Substitutions in a 73-Residue Minibinder against a Pseudomonas Antitoxin Domain

The target is an antitoxin Xre/MbcA/ParS toxin-binding domain-containing protein from Pseudomonas. All structures and binding effects below are computed by a model, not measured, and whether any of these designs really binds is unknown.

Target sequence: MASPKTRTGKATPAAGRPTEYLLRTDSGQLSPVAVYKLTAKGFELKDVQAMLSISNLYSEKNILSRIVGKSLRNVHRQGSSKQPVRLNSQQSAIAFQYACVLEHAINVFGAQKLAEEWLGRPCKYLEGDVPLDVIDNAVGFQAVQDYLKRIEYGLYH

Starting minibinder: GYSKEEAIEIGAKEIRKFKKKLSGEDIPLDSLSDKELIELMKKNPKHREAFMKKGIKDPEKQKAFLAALEAVQ

Co-folded model of the target and the binder:
């Protein structure tokens, strides 16, 4: 009798936060150490695709390609097999960056539509760069998060 | 006072001013209708409280915004 303890099948997609799709639980219930260990282990391609599918912008801008990089064709072929495909640590970190930014922007702007409009357009704070275009770089990701924190601070303080 | 449509228009105008002050011209808030902006505030108590506290100083406009919240259902 097989123990399914390493298989986690949520019966339906949660109407939860973007990071919850990748962590399979509320990130607020996990320590930062637990979060980076899950990211280092790697996310399943299926969960990354589910996270991306909640955003028309991420789907239309082919963010999966930016996460997976040059091995995209191999990932798609493996994803059609019956065995789970797991992304490596670096790819998973990039996926988590996209999930974090979407989640943070929704919280700061109050609606997913507004968050996506901001993500997809040139941003004056970024000197004309589009936030969506810089998130796959860890330094760009931090610049985007810093901007959102500044808005959040002005909103509440 | 204000009709339902007038209250929604006044409330939405103040919401647009508030969010523009926070984020500048980076977000094209015109992608949401006036009703959608009021509904956003109705669904987001944290944003609504911040908006009421910091975004509207005119008691008459505060009254219009509260009427707008009642008008969208």
């Amino acid at each position: 009798m097989a123990s399914p303890k390493t298989r986690t099948g949520k019966a339906t997609p949660a109407a939860g936060r973007p990071t919850e799709y990748l962590l399979r639980t509320d990130s607020g219930q996990l320590s930062p150490v637990a979060v980076y260990k899950l990211t280092a282990k790697g996310f399943e391609l299926k969960d990354v695709q589910a996270m991306l599918s909640i955003s028309n912008l991420y789907s239309e801008k082919n963010i999966l390609s930016r996460i997976v990089g040059k091995s995209l064709r191999n990932v798609h072929r493996q994803g059609s097999s019956k065995q789970p495909v797991r992304l490596n640590s670096q790819q998973s970190a990039i996926a988590f960056q996209y999930a974090c930014v979407l989640e943070h922007a929704i919280n700061v702007f109050g609606a997913q539509k507004l968050a996506e409009e901001w993500l997809g357009r040139p941003c004056k704070y970024l000197e004309g760069d589009v936030p969506l275009d810089v998130i796959d770089n860890a330094v760009g990701f931090q610049a985007v998060q810093d901007y959102l924190k500044r808005i959040e601070y002005g909103l509440y303080h | 006072g204000y009709s339902k449509e007038e209250a929604i228009e006044i409330g939405a105008k103040e919401i647009r001013k508030f969010k523009k002050k926070l984020s500048g011209e980076d977000i094209p808030l015109d992608s949401l209708s006036d009703k959608e902006l009021i509904e956003l505030m109705k669904k987001n108590p944290k944003h609504r409280e911040a908006f009421m506290k910091k975004g509207i100083k005119d008691p008459e406009k505060q009254k219009a915004f509260l009427a707008a919240l009642e008008a969208v259902q």

The site poses a mixed chemical problem. Target residues F109, L114, W118, I151, L155 and Y156 offer greasy surface, much of it aromatic. Around them, K113, E117, R121 and K124 bring charge, and the backbone near F109 and L155 can take part in hydrogen bonds. A binder has to cover the greasy part while still satisfying the polar part. The starting design does this with helix 1, the loop after it, and helix 3, while L40 of helix 2 sits over target G110 and A111. Each variant below is built on the baseline, meaning the best design so far, which at the outset is the starting design.

1. This variant carries K to N at position 54, in helix 3. In the baseline, the K54 side chain hydrogen-bonds to the backbone of target G154 and lies against H157. Computed binding stays about level, and the baseline is kept. N54 hydrogen-bonds to the backbone of target L155 instead, and the contact with H157 is gone. One polar contact probably stands in for another.

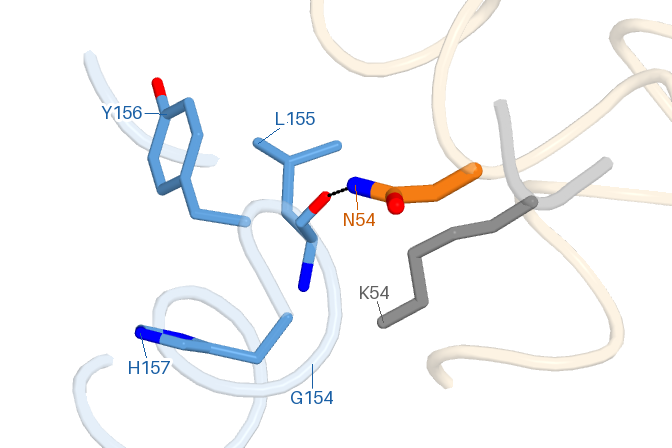
K to N at position 54, with the old side chain in gray, the new one in orange and target residues G154, L155, Y156 and H157 in blue. The close-ups each come from a single predicted structure, whose polar contacts are dashed; the text counts only contacts that most of the models share.

2. The substitution is L to D at position 32, in the loop after helix 1. L32 rests on target K113 and L114. Computed binding goes down, so the baseline stands. The model offers no trustworthy pose for D32, and its contacts cannot be read. A likely reason is that a small charged side chain cannot replace leucine's greasy contact with L114, even beside a lysine.

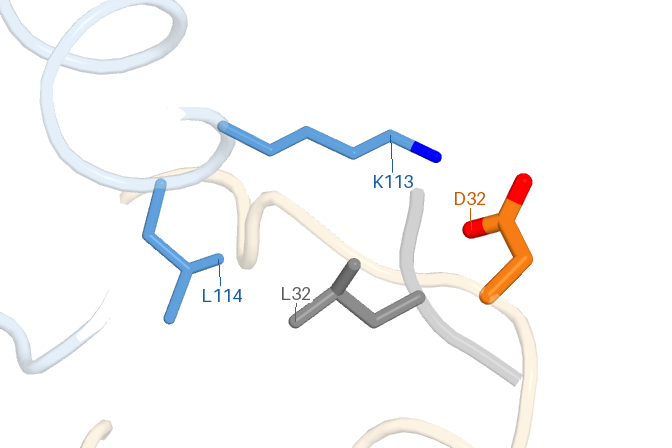
L to D at position 32, laid onto the earlier design's pose, with target residues K113 and L114.

3. Two loop substitutions come together: P to L at position 28 and S to A at position 31. P28 sits against target E117 and R121, while S31 uses its own backbone to hydrogen-bond to K113. The pair is expected to leave affinity essentially unchanged, and neither is carried forward. L28 turns to target F109, L114 and W118, A31 keeps the backbone hydrogen bond, and the neighboring I27 loses F109. Greasy contact gained at 28 may be offset by that lost at 27.

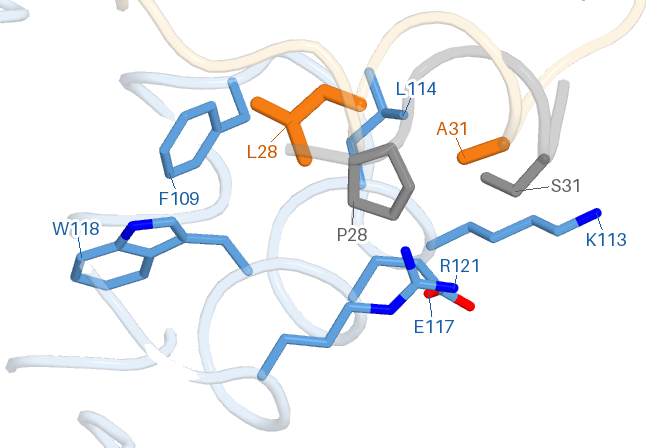
P to L at position 28 and S to A at position 31, with target residues F109, K113, L114, E117, W118 and R121.

4. Here D becomes V at position 26, also in the loop. The D26 side chain hydrogen-bonds to the backbone of target K124 and to Y147. Computed binding shows no real change, and the baseline remains. V26 packs against target I151, and its backbone hydrogen-bonds to R121. Elsewhere, F18 and H47 lose L155, and L22 loses G154. The new greasy contact perhaps makes up for the polar ones given up.

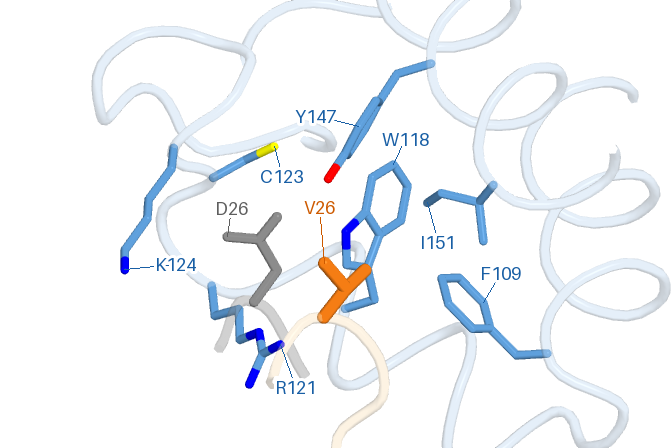
D to V at position 26, with target residues including W118, R121, K124, Y147 and I151.

5. This variant combines L to E at position 22, in helix 1, with K to Y at position 46, in helix 3. L22 covers target G154 and L155; K46 lies along Y156. The pair is expected to reduce affinity, and the baseline is retained. Neither new side chain has a pose reliable enough to interpret. A charge facing L155 is a plausible cause, but the two changes are never separated.

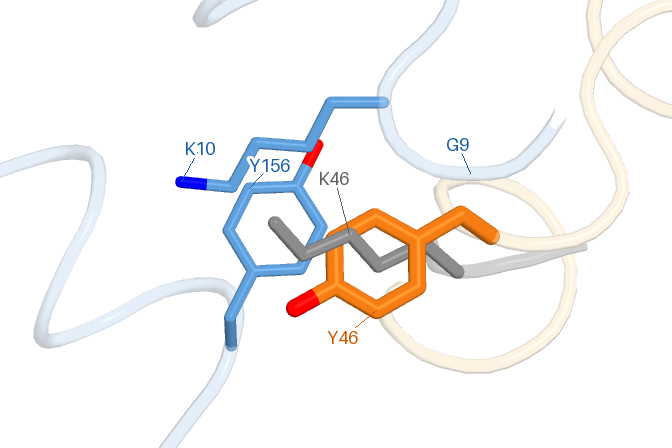
K to Y at position 46, with target residue Y156 and nearby G9 and K10.

6. Two helix 1 substitutions are made: K to E at position 17 and K to Y at position 19. K17 has no lasting contact with the target, whereas the K19 side chain hydrogen-bonds to the backbone of F109. Computed binding goes up by a large margin, and E17 and Y19 enter the baseline. Y19 keeps the hydrogen bond and adds packing on target F109 and L114. H47 also gains a hydrogen bond to the backbone of V108, while E17 still touches nothing steadily. An aromatic side chain probably suits this greasy patch, though any share due to E17 is unknown.

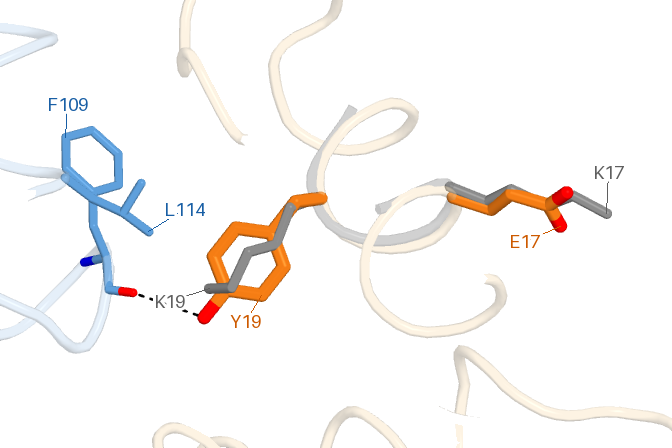
K to Y at position 19 and K to E at position 17, with target residues F109 and L114.

7. The substitution is L to Y at position 40, in helix 2. L40 lies on target G110 and A111. The variant is expected to reduce affinity strongly, so L40 stays. Y40 actually touches more of the target: it hydrogen-bonds to the backbone of F109 and packs on F109, G110, A111 and L114. Y19, however, loses both its hydrogen bond and its packing at F109. The bulkier ring may be displacing a contact that already worked.

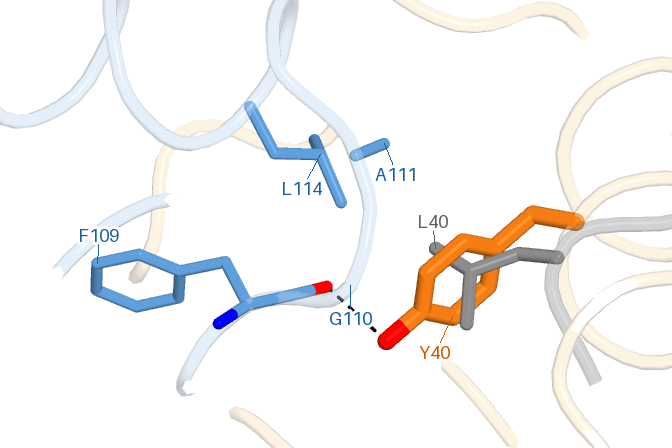
L to Y at position 40, with target residues F109, G110, A111 and L114.

8. F becomes M at position 18, in helix 1. F18 packs on target L155. Computed binding goes down, and the baseline is unchanged. M18 still covers L155, and H47 even gains a hydrogen bond to Y156, so the contacts do not explain the drop. Loss of the aromatic ring is one possible cause.

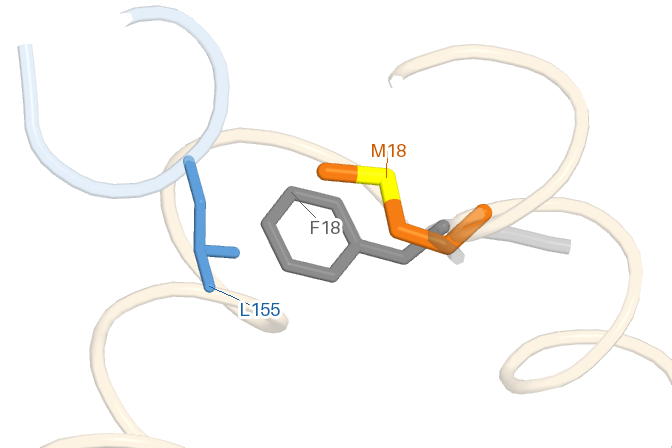
F to M at position 18, with target residue L155.

9. At position 26, D is replaced by K. In the current baseline, D26 makes no steady contact with the target. Computed binding falls, and D26 is retained. K26 makes no steady contact either, so the contacts offer no explanation. A positive charge may be unwelcome on a loop that lies near target R121 and K124.

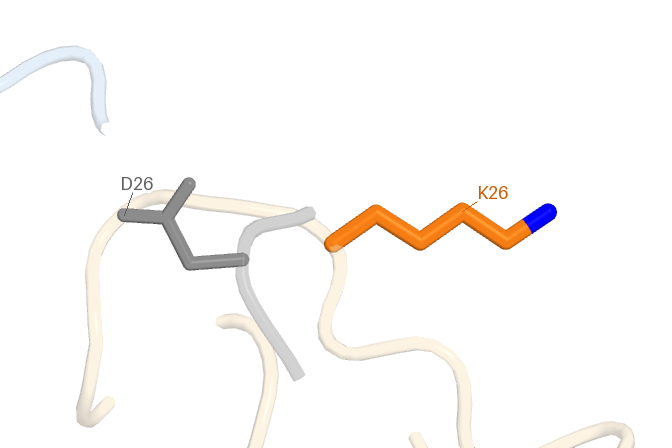
D to K at position 26, with the old binder laid onto the new pose and no target residue close enough to be drawn.

10. Y to D at position 19 is paired with D to A at position 26. Y19 hydrogen-bonds to the backbone of target F109 and packs on F109 and L114; D26 has no steady contact. A large loss of affinity is expected, and the baseline holds. D19 makes no steady contact, and A26 only grazes W118, Y147 and I151. F18 also loses L155. Losing tyrosine's greasy contact is the likelier cause, but the pair does not prove it.

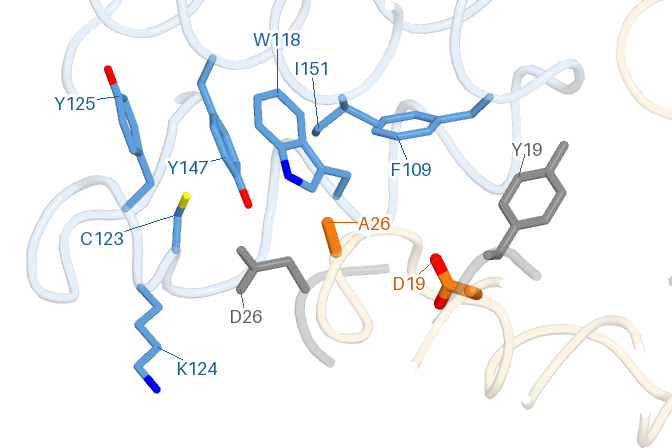
D to A at position 26 and Y to D at position 19, with target residues including F109, W118, K124, Y147 and I151.

11. This variant carries I to S at position 27, in the loop. I27 packs on target F109. Computed binding goes up, and the baseline now holds E17, Y19 and S27. S27 itself hardly meets the target, with only a light contact at R121. Around it, Y19 shifts from F109 to L155, S23 packs on I151, and the D26 backbone hydrogen-bonds to R121. A small polar residue may simply suit this spot better than a greasy one.

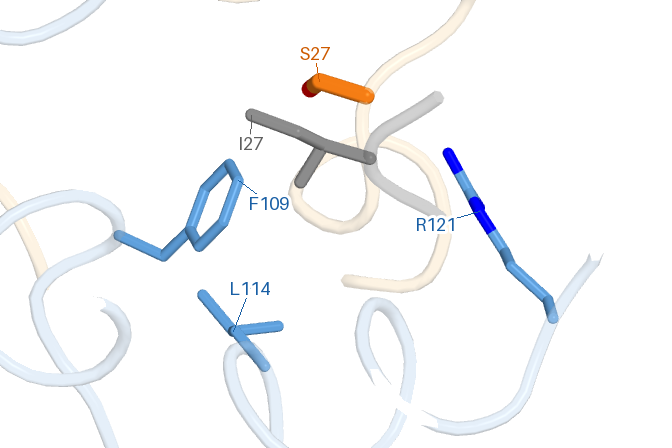
I to S at position 27, with target residues F109, L114 and R121.

12. P to A at position 28 is combined with S to T at position 31. P28 now packs on target F109, L114 and W118, and the S31 side chain hydrogen-bonds to E117. The pair is expected to reduce affinity sharply, and neither is kept. A28 retains only W118, while T31 keeps its hydrogen bond and also packs on E117. Nearby, S23 loses I151 and L29 loses F109. Alanine's smaller greasy surface is a likely factor, with threonine's part unresolved.

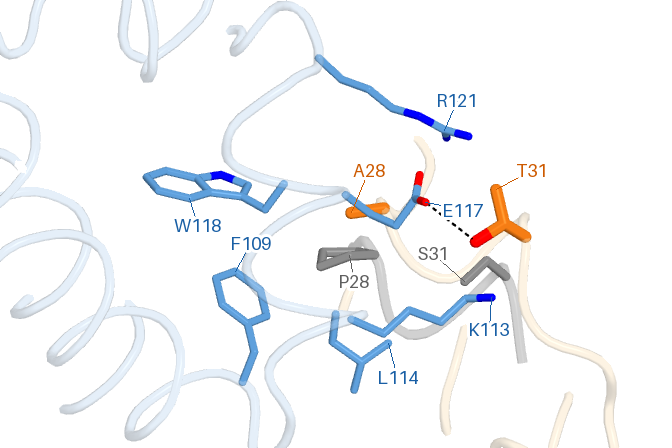
P to A at position 28 and S to T at position 31, with target residues including F109, L114, E117 and W118.

13. The substitution is A to T at position 50, in helix 3. A50 sits against target L155 and Y156. Computed binding goes down, and A50 remains. The T50 side chain hydrogen-bonds to the backbone of L155 and still packs there, but contact with Y156 disappears and F18 loses L155. The larger side chain may disturb a close fit.

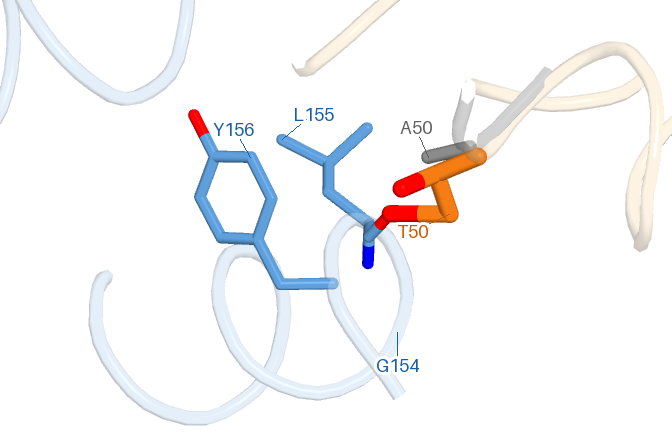
A to T at position 50, with target residues G154, L155 and Y156.

14. L becomes A at position 29, in the loop. L29 packs on target F109 and L114. Computed binding drops heavily, and the baseline stands. A29 makes only slight contact with L114. Y19 swings back from L155 to F109 and L114, E25 loses a hydrogen bond to the backbone of K124, and D26 loses R121. The missing E25 bond may contribute, though the contacts do not settle the matter.

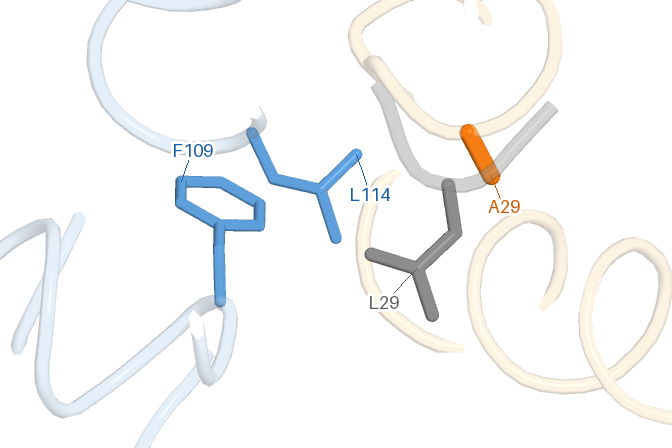
L to A at position 29, with target residues F109 and L114.

15. Two substitutions are joined: L to Y at position 32 and A to E at position 50. L32 packs on target L114, and A50 on L155 and Y156. The variant is expected to reduce affinity severely, and the baseline is kept. No dependable pose exists for either new side chain. Placing a charge against L155 is a plausible problem, but the pair cannot be untangled.

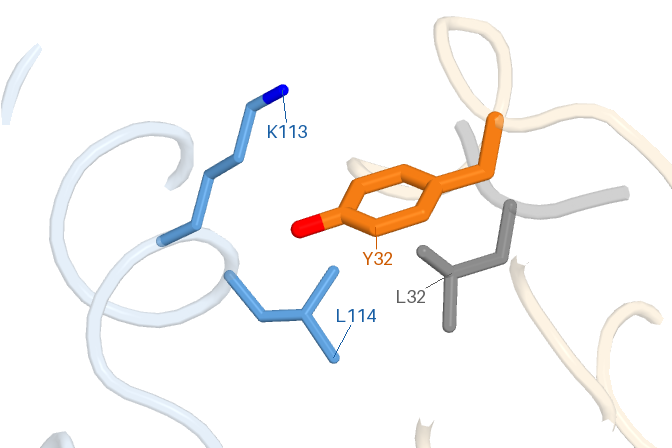
L to Y at position 32, with target residues K113 and L114.

16. At position 28, P is replaced by I. P28 packs on target F109, L114 and W118. Computed binding goes down by a wide margin, and P28 stays. I28 keeps F109 and W118 but not L114. Y19 loses L155, S23 loses I151 and D26 loses R121, while H47 gains L155. Since isoleucine is also greasy, greasiness alone does not seem to be enough here.

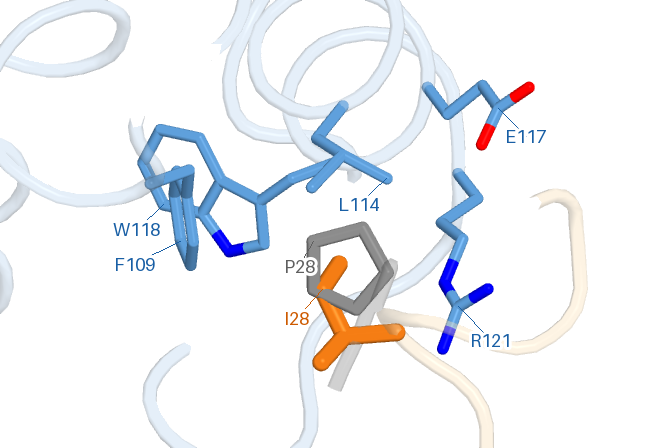
P to I at position 28, with target residues F109, L114, E117, W118 and R121.

17. The substitution is L to T at position 29. L29 packs on target F109 and L114. The variant is expected to enhance affinity, and the baseline becomes E17, Y19, S27 and T29. T29 just brushes L114, while Y19 returns to F109 and L114 and leaves L155. These contacts closely resemble those of A29, which fared badly, so they do not explain the gain. Threonine's polar hydroxyl, absent from alanine, may help.

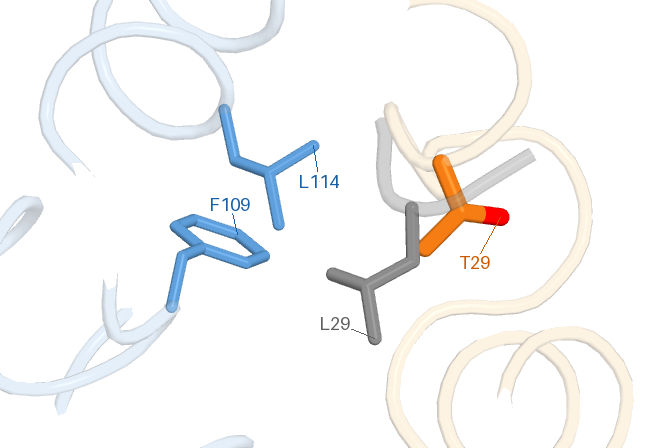
L to T at position 29, with target residues F109 and L114.

18. S becomes V at position 27. S27 has only a light contact with target R121. Computed binding goes down, and S27 is retained. V27 lightly touches F109, L114 and W118, and P28 gains R121. Extra greasy contact does not appear to pay at this position, in keeping with the earlier comparison of isoleucine and serine.

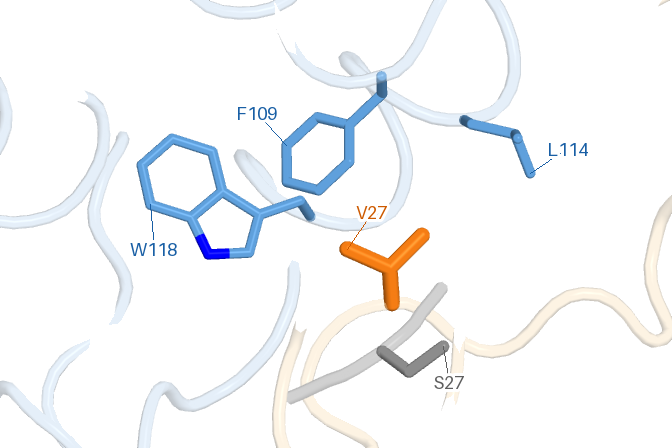
S to V at position 27, with target residues F109, L114 and W118.

19. This variant carries L to F at position 32. L32 packs on target K113 and L114. Computed binding is practically unaltered, and the baseline is kept. F32 holds both contacts and adds E117. S31 exchanges its backbone hydrogen bond to K113 for a side-chain one to E117, and H47 loses the backbone of V108. Phenylalanine probably preserves the greasy contact that matters here.

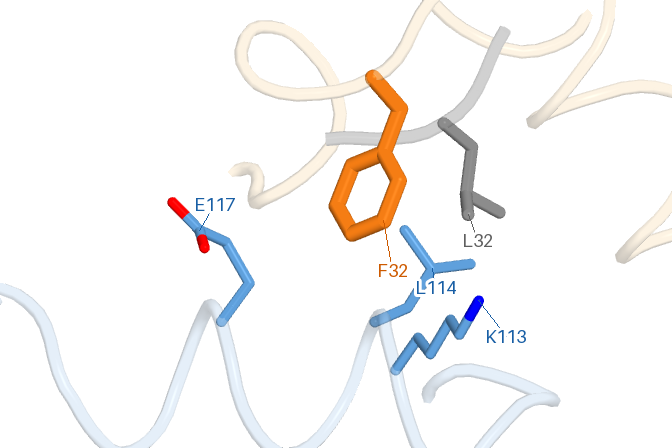
L to F at position 32, with target residues K113, L114 and E117.

The best design overall therefore carries E17, Y19, S27 and T29, and its computed binding is far stronger than that of the start.

Final sequence: GYSKEEAIEIGAKEIREFYKKLSGEDSPTDSLSDKELIELMKKNPKHREAFMKKGIKDPEKQKAFLAALEAVQ

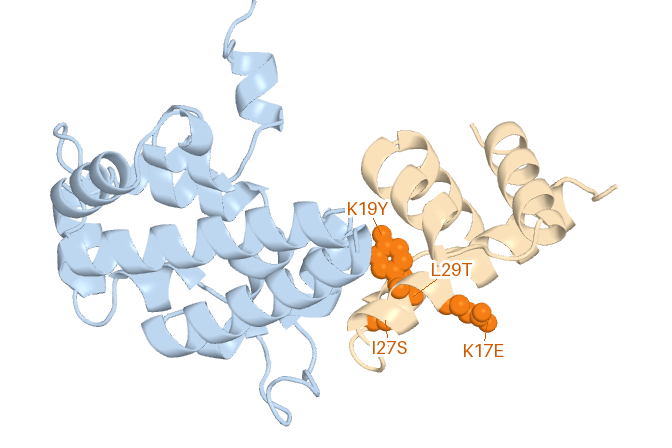
The whole final complex, with the target in pale blue, the binder in pale orange and the side chains that differ from the start as orange spheres.

The predictions favor a binder that meets this target with a greasy core and a polar rim. In the core, position 19 favors tyrosine over target F109 and L114, although both tests there included a second change. Position 18 favors phenylalanine on L155, position 40 favors leucine over G110 and A111, and position 50 favors small alanine beside L155 and Y156. Position 32 needs a greasy side chain on L114: leucine and phenylalanine score alike, and aspartate does worse. Position 28 favors proline over isoleucine; leucine held level in an earlier baseline, alongside a second change.

At the rim, position 27 favors serine over isoleucine and valine, and position 29 favors threonine over leucine and alanine, for reasons the contacts leave open. D26 hydrogen-bonds to Y147 and the backbone of K124 and Y125 in the final model, and lysine there is disfavored. E25 and D30 form salt bridges with K124 and R121, and H47 and N44 hydrogen-bond to the target's backbone, though none of these four was varied. K54 can become asparagine at little predicted cost.

What to avoid, on these predictions, is charge in the greasy core, bulk at positions 40 and 50, and the assumption that more contacts mean tighter binding.